The target is a ferredoxin from Sporocytophaga.

Target sequence: MVNQDELIEILSACSVVCKKCAAACLMENNFEKYSICARLNLDCAGITNITGELSVRGSAVLYKQLEVCIEICRLCAEECENHPEIPLCKSCAEICYRCQRDCESYNHQHSI

Starting binder: SSWLRRARRKAREHLRSARARYRRIRASGSGSPASRRELRRIARLMELLRPILRMIEALEDAA

Computed backbone of the complex, before any changes:
């Protein structure tokens, strides 16, 4: 069971980790190999941030936004798994999967 | 932090390299399909690099 404070906390943490992972992708000499990973992490960072803001405001569109957030977290986590040579990608995949699960749980509990 | 400073320097390096190559292809005057594809590819890379650089700078400022 995930409450609002826990949801906001995981969204914020995921956003920060995705920002760092996007930066880590660019630190590679052949960074173009990681361009998809960098883009997904950039998108995930923005989407998780706005989802947190909507949760704080009790937005009428929060539950639709949670569906988008669940999708980007899954895509980002799956892409990060493709790059185990970047240590931050492992941490990023883990937090994105956790964020996905917490968003799913919250959405299920409150969308009735 | 030293990691964020390294990330900023690397991102700036990548952006500068992409922009220099873009300018060289433009200066060559070639209008070939291959040249146009390469210019579009580099433009998309710069569109990725710029927001990530801004993000790194924001993280560095908050530290």
């Amino acid at each position: 069971m995930v409450n609002q404070d826990e949801l906001i906390e995981i969204l914020s943490a995921c956003s920060v980790v995705c920002k760092k992972c996007a930066a880590a992708c660019l630190m590679e000499n052949n960074f173009e190999k990681y361009s998809i990973c960098a883009r997904l992490n950039l998108d995930c960072a923005g989407i998780t941030n706005i989802t947190g803001e909507l949760s704080v405001r009790g937005s009428a569109v929060l539950y639709k936004q949670l569906e988008v957030c669940i999708e980007i977290c899954r895509l980002c986590a799956e892409e990060c798994e493709n790059h185990p040579e970047i240590p931050l990608c492992k941490s990023c995949a883990e937090i994105c999967y956790r964020c996905q699960r917490d968003c799913e749980s919250y959405n299920h509990q409150h969308s009735i | 932090s030293s990691w964020l400073r390294r990330a900023r320097r690397k991102a700036r390096e990548h952006l500068r390299s992409a922009r220099a190559r873009y300018r060289r292809i433009r200066a060559s005057g070639s209008g070939s399909p291959a040249s146009r594809r390469e210019l579009r590819r580099i433009a998309r890379l710069m569109e990725l690099l710029r927001p990530i650089l801004r993000m790194i700078e924001a993280l560095e400022d908050a530290a």

All structures and binding outcomes here are computed predictions, and only experiments could confirm them.

## Step 1: R41E and L59G

In the binder's second helix, R41 forms a salt bridge with target E32, and L59 rests against target K19. What happens when they become glutamate and glycine?

The variant scores far below the starting design, which remains the incumbent, the best so far. Neither new residue keeps a steady contact. Glutamate probably repels E32, and glycine has no side chain to offer K19, but the cost cannot be divided between the two swaps.

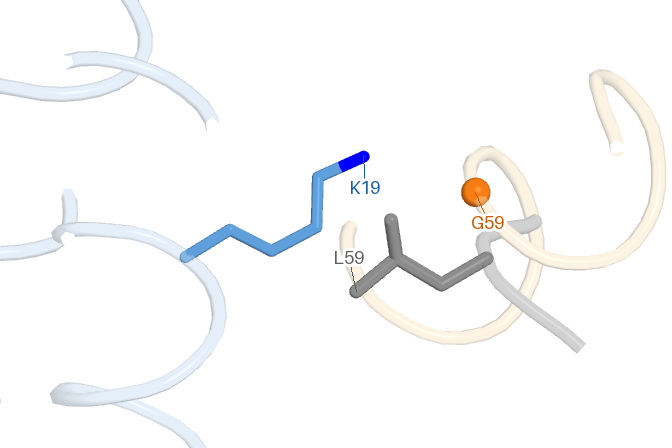
L59G beside target K19, with the old side chain in gray, the new one in orange and target residues in blue. Throughout, dashed lines are the polar contacts of just the one model drawn; some don't hold up in repeat predictions, and the text doesn't count them.

## Step 2: A7I and K10Y

A7 and K10, in the binder's first helix, both lie against target M27, and K10 also hydrogen-bonds to target N29. How do isoleucine and tyrosine fare here?

The predicted effect is strongly negative, and the pair is dropped. The variant has no reliable modelled placement on the target, so its contacts cannot be read. Crowding around M27 is one possible cause.

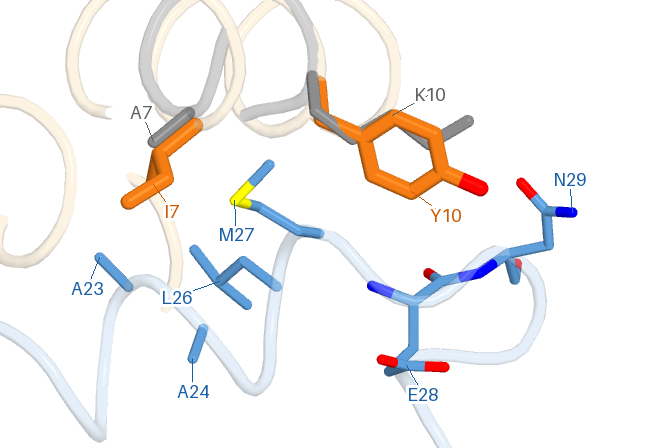
A7I and K10Y laid onto the earlier design's pose, near target A23, L26, M27 and N29.

## Step 3: L45Y and I56L

Along the binder's second helix, L45 touches target E32 and I56 touches target A23. What comes of swapping in tyrosine and leucine?

This variant underperforms badly in silico. Y45 meets target F31 and E32, while L56 lies against target L42. The binder shifts, and its W3 loses target K20, A24 and M27. That displacement may outweigh the new contacts, though either swap could be its cause.

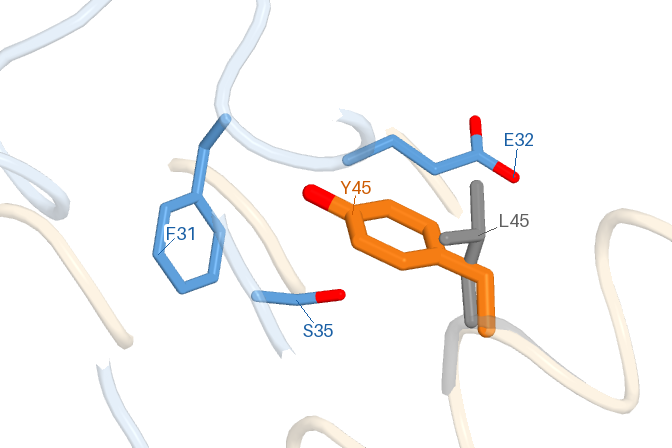
L45Y near target F31, E32 and S35, with the old binder laid onto the new pose.

## Step 4: L45E

Binder L45 is a nonpolar side chain resting on target E32. What does glutamate do in its place?

The variant is expected to be a weaker binder than the incumbent. E45 touches target F31 instead of E32, and F31 trades its contact with binder H14 for one with binder L48. A negative charge probably sits poorly between an acidic residue and an aromatic ring.

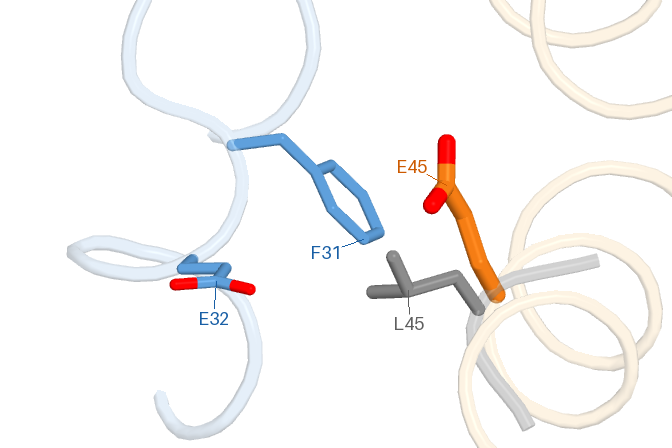
L45E with target F31 and E32.

## Step 5: L45R

How does the opposite charge fare, with arginine replacing binder L45 next to target E32?

It scores far below the incumbent. R45 does form a salt bridge with E32 and lies against target F31, but binder H14 loses both F31 and its hydrogen bond to the backbone of target E28. Since both charges fail, this spot seems to prefer a nonpolar side chain that leaves H14 undisturbed.

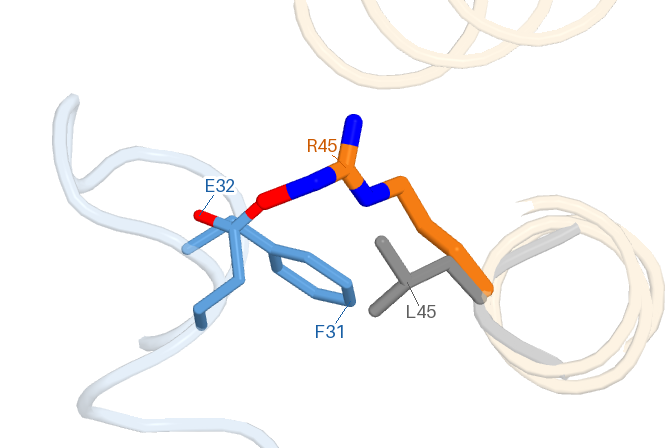
L45R with target F31 and E32.

## Step 6: L48N and L59Y

Binder L48 spans target S35, A38 and R39, while binder L59 meets target K19. What is the effect of asparagine at 48 and tyrosine at 59?

Predicted binding is much weaker. Y59 reaches target K19, L42, A45 and G46, hydrogen-bonding to the backbone of L42 and G46. However, the shorter, polar N48 only grazes S35 and R39, and binder W3 loses target A24, M27 and L88. The tyrosine's gains apparently fail to cover these losses, though neither swap is tested alone.

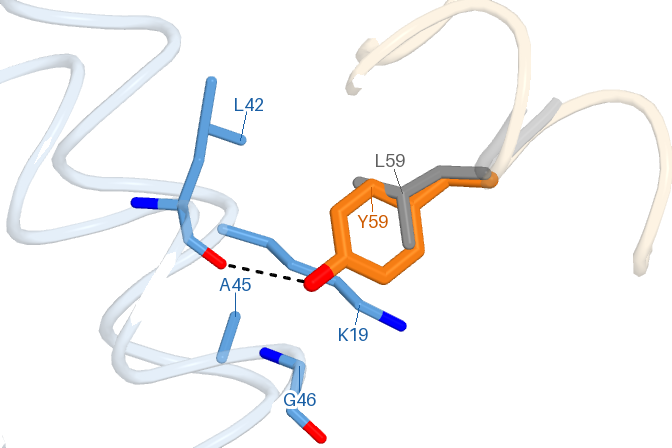
L59Y near target K19, L42, A45 and G46, with the old binder laid onto the new pose.

## Step 7: R6Q and A7G

In the binder's first helix, R6 only brushes target M27, whereas A7 sits against it. What follows from changing them to glutamine and glycine?

The design falls far below the incumbent in silico. Both new residues make only glancing contact with M27. Binder W3 also loses target A24 and L88, and binder L59 loses target K19. Removing alanine's methyl group may loosen the fit, but a role for R6Q cannot be excluded.

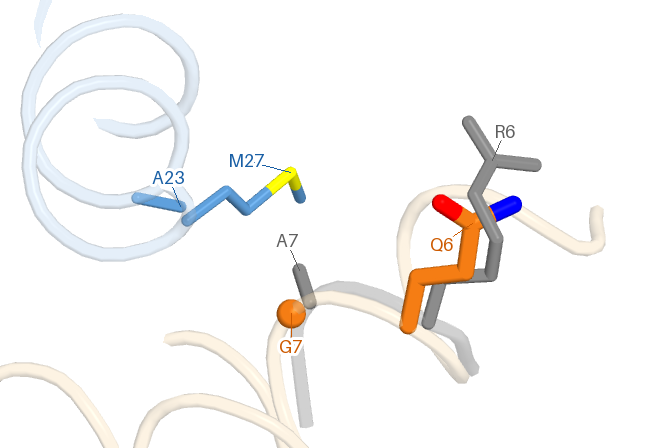
R6Q and A7G beside target A23 and M27.

## Step 8: L48A and M55L

Binder L48 covers target S35, A38 and R39, and binder M55 leans on target K19. How does the design respond to alanine at 48 and leucine at 55?

The predicted effect is negative. A48 hardly reaches S35, and L55 contacts target L42 instead of K19. The pose shifts, taking binder W3 off target A23, A24 and M27. Together with step 6, this suggests that 48 needs leucine's nonpolar reach, although both steps include a second swap.

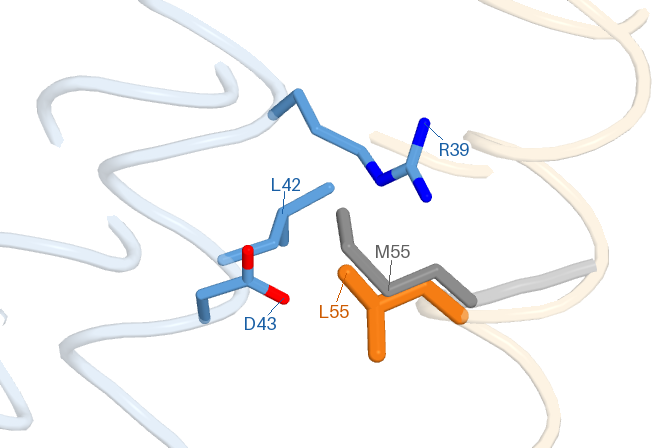
M55L near target R39, L42 and D43, with the old binder laid onto the new pose.

## Step 9: L49F

L49, in the binder's second helix, sits against the hydrophobic target residues L26 and F31. What does phenylalanine make of this patch?

It underperforms the incumbent in silico. F49 keeps both partners, and binder I52 adds target A23, so the contacts do not explain the decline. The rigid ring may simply fit less comfortably.

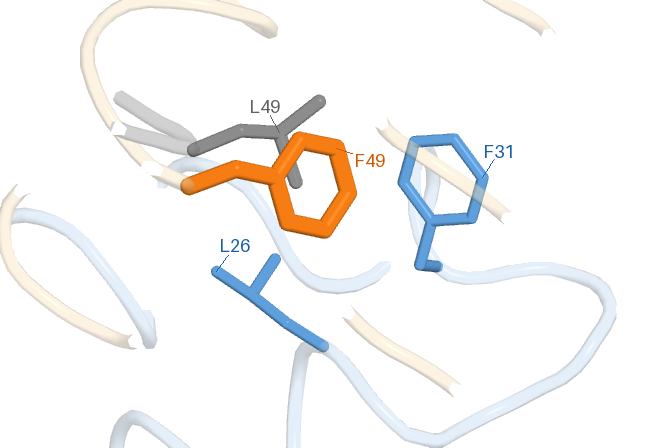
L49F with target L26 and F31.

## Step 10: A27R

The binder's A27, in its first helix, has no lasting contact with the target. Does arginine here make a difference?

The variant scores about level with the incumbent and is not adopted. R27 stays clear of the target too, which probably explains the tolerance. A salt bridge appears between binder R21 and target E32, with no evident benefit.

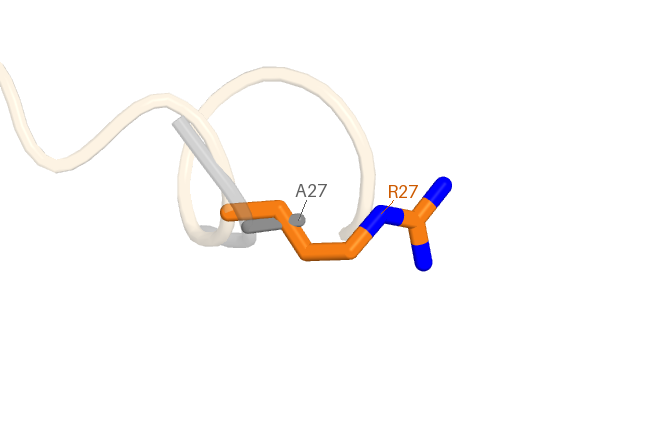
A27R on the binder, with no target residue close enough to be drawn.

## Step 11: L59R

Binder L59 lies along target K19. What happens when arginine takes its place?

A much weaker binder is expected, so the starting design is still the incumbent. No dependable pose emerges for this variant. Repulsion between arginine and the positively charged K19 is a plausible reason, since lysine's hydrocarbon stem can accept a nonpolar partner while its tip opposes a like charge.

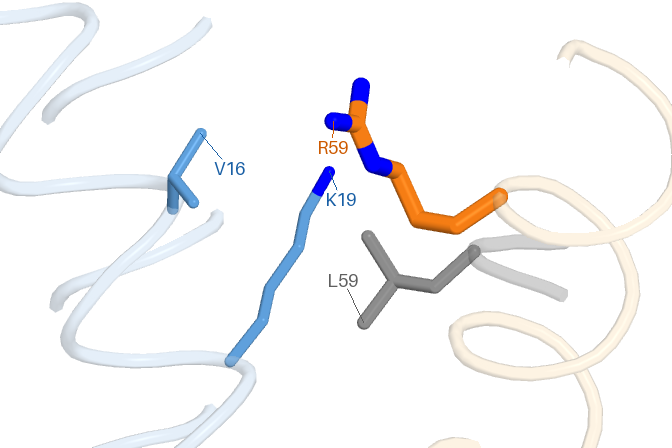
L59R near target V16 and K19.

## Step 12: W3F and L59M

W3, early in the binder's first helix, contacts target K20, A23, A24, M27 and L88, while binder L59 touches target K19. How do phenylalanine and methionine compare?

The variant outperforms the incumbent in silico and replaces it, so both swaps carry forward. F3 and M59 keep the partners of the residues they replace, leaving the gain unexplained by contacts. A smaller ring may settle more easily, or flexible methionine may follow the lysine's stem better, but neither swap can take the credit alone.

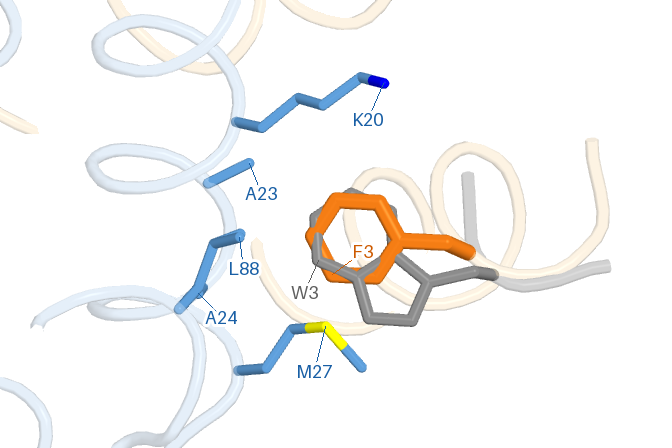
W3F among target K20, A23, A24, M27 and L88.

## Step 13: A7L and L45H

In the new incumbent, A7 touches target M27, and L45 touches target F31 and E32. What do leucine at 7 and histidine at 45 bring?

The predicted effect is large and negative. H45 keeps the same neighbours, but L7 lies against target A23 and L26 instead of M27. Binder F3 loses target A24, binder R6 loses M27, and binder L48 loses target A38. Leucine may wedge the helix away, and the more polar histidine may add to the cost.

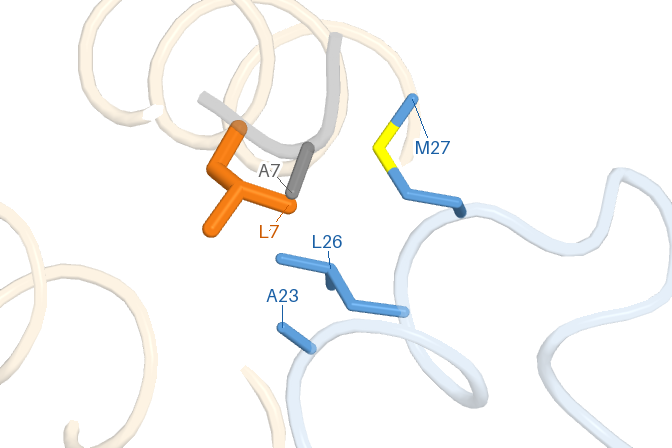
A7L with target A23, L26 and M27.

## Step 14: K10T and P51V

Binder K10 rests on target M27 and hydrogen-bonds to target N29, and binder P51, in the second helix, meets target L42. What changes with threonine and valine?

Predicted binding is essentially unchanged, and the incumbent stays. T10 keeps M27 but gives up the hydrogen bond, while V51 keeps L42. The bond to N29 therefore looks dispensable, unless the valine is making up for its loss.

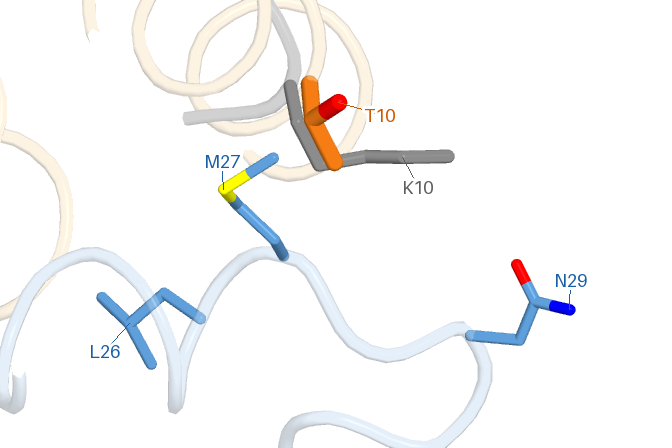
K10T with target L26, M27 and N29.

## Step 15: L45F

Binder L45 lies against target F31 and E32. How does phenylalanine, nonpolar but larger, perform here?

It scores below the incumbent. F45 has the same partners, so contacts alone give no reason. With charged and aromatic replacements all falling short, alone or in pairs, leucine's size and shape seem to matter along with its hydrophobicity.

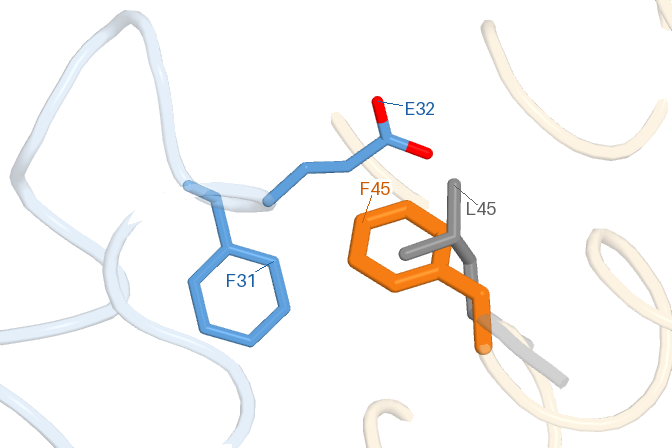
L45F with target F31 and E32.

## Step 16: A11G

A11, in the binder's first helix, only skims target L26. What is the effect of removing its methyl group?

The variant is expected to be a stronger binder and becomes the incumbent. G11 still only skims L26, while binder A7 gains target A23 and binder L49 loses L26. Glycine usually destabilizes a helix, but here the extra room may let the helix settle closer to the target.

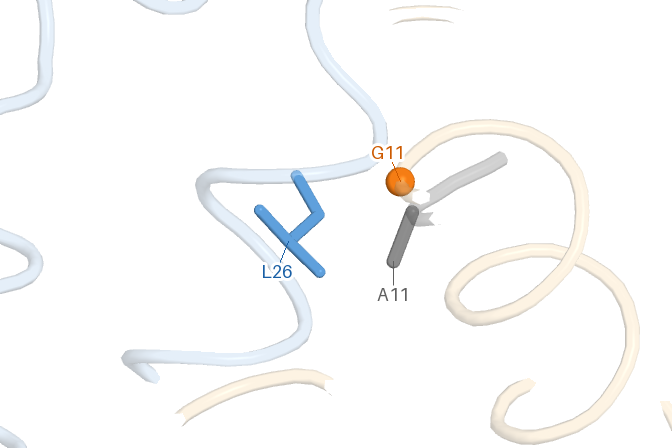
A11G beside target L26.

## Step 17: A7S

Binder A7 now sits against target A23 and M27. What does serine's added hydroxyl do?

The predicted effect is neutral, so alanine stays. S7 keeps both contacts and hydrogen-bonds to the backbone of A23. That bond may only repay the cost of taking a polar group out of water. Serine is close to alanine in size, which is probably why it is tolerated.

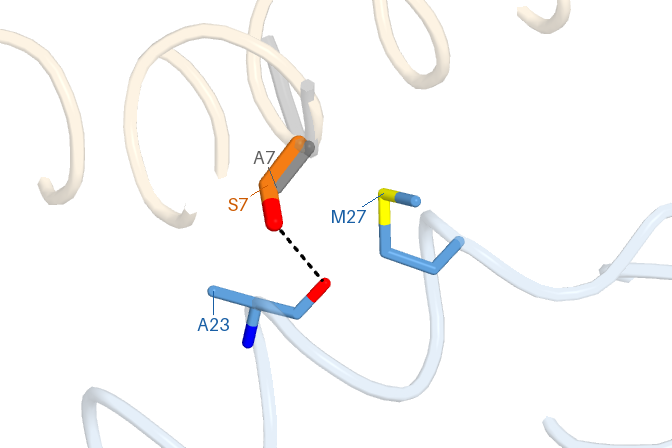
A7S with target A23 and M27.

## Step 18: M55W

Binder M55 leans on target K19. How does tryptophan fare in this part of the second helix?

The variant underperforms in silico and is set aside. W55 still touches K19, and binder F3 picks up target L88, so the contacts offer no clear cause. Methionine may adapt to this surface better than a bulky, rigid ring.

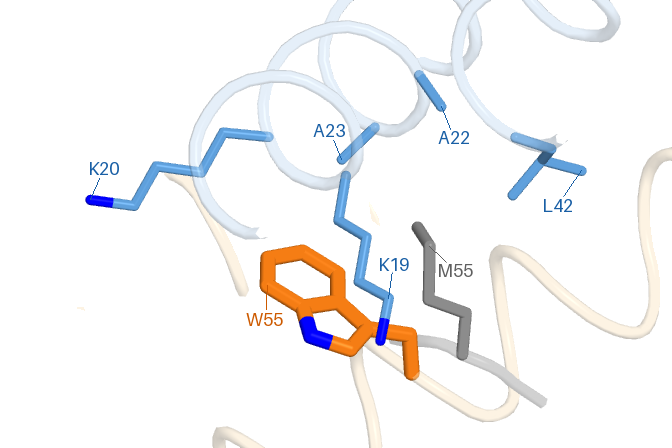
M55W near target K19, K20, A22, A23 and L42.

## The resulting design

The best design overall is the incumbent from step 16, carrying W3F, A11G and L59M. It scores far above the start, and its interface is predicted with confidence.

Final binder: SSFLRRARRKGREHLRSARARYRRIRASGSGSPASRRELRRIARLMELLRPILRMIEAMEDAA

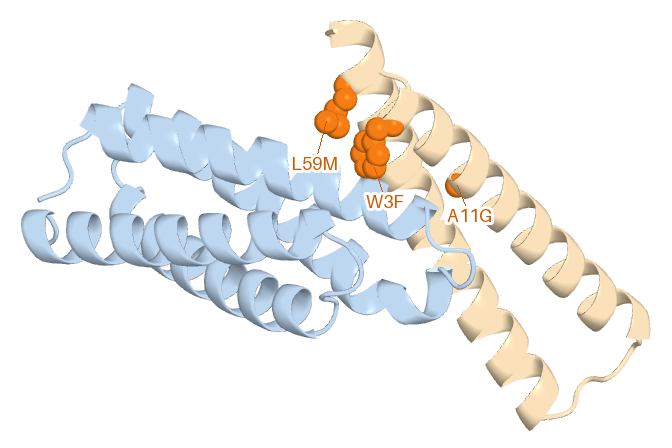
The whole final complex, with the target in pale blue, the binder in pale orange and the side chains that differ from the start as orange spheres.

## What this target wants

The predictions favor a close, mostly nonpolar fit. On the binder's first helix, that means an aromatic residue at 3 against target A23 and A24, alanine or serine at 7 against target A23 and M27, and glycine at 11 near target L26. Binder H14, never swapped, hydrogen-bonds to the backbone of target L26 and E28 and seems worth preserving. Positions 10, 27 and 51 appear more forgiving.

On the second helix, the predictions favor leucine at 45, 48 and 49 around target F31, and methionine at 55 and 59 along target K19, with the evidence for M59 tied to F3. Binder R41 supplies a positive partner for target E32, while I52 and I56 cover the hydrophobic stretch of target A22, A23, L26 and L42.

The modelled outcomes argue against charge at 45, arginine at 59 and rings at 45, 49 or 55. Less directly, they argue against bulk at 7 and shortening 48. An added salt bridge or hydrogen bond is no guarantee of stronger predicted binding, especially when it disturbs the packing already in place.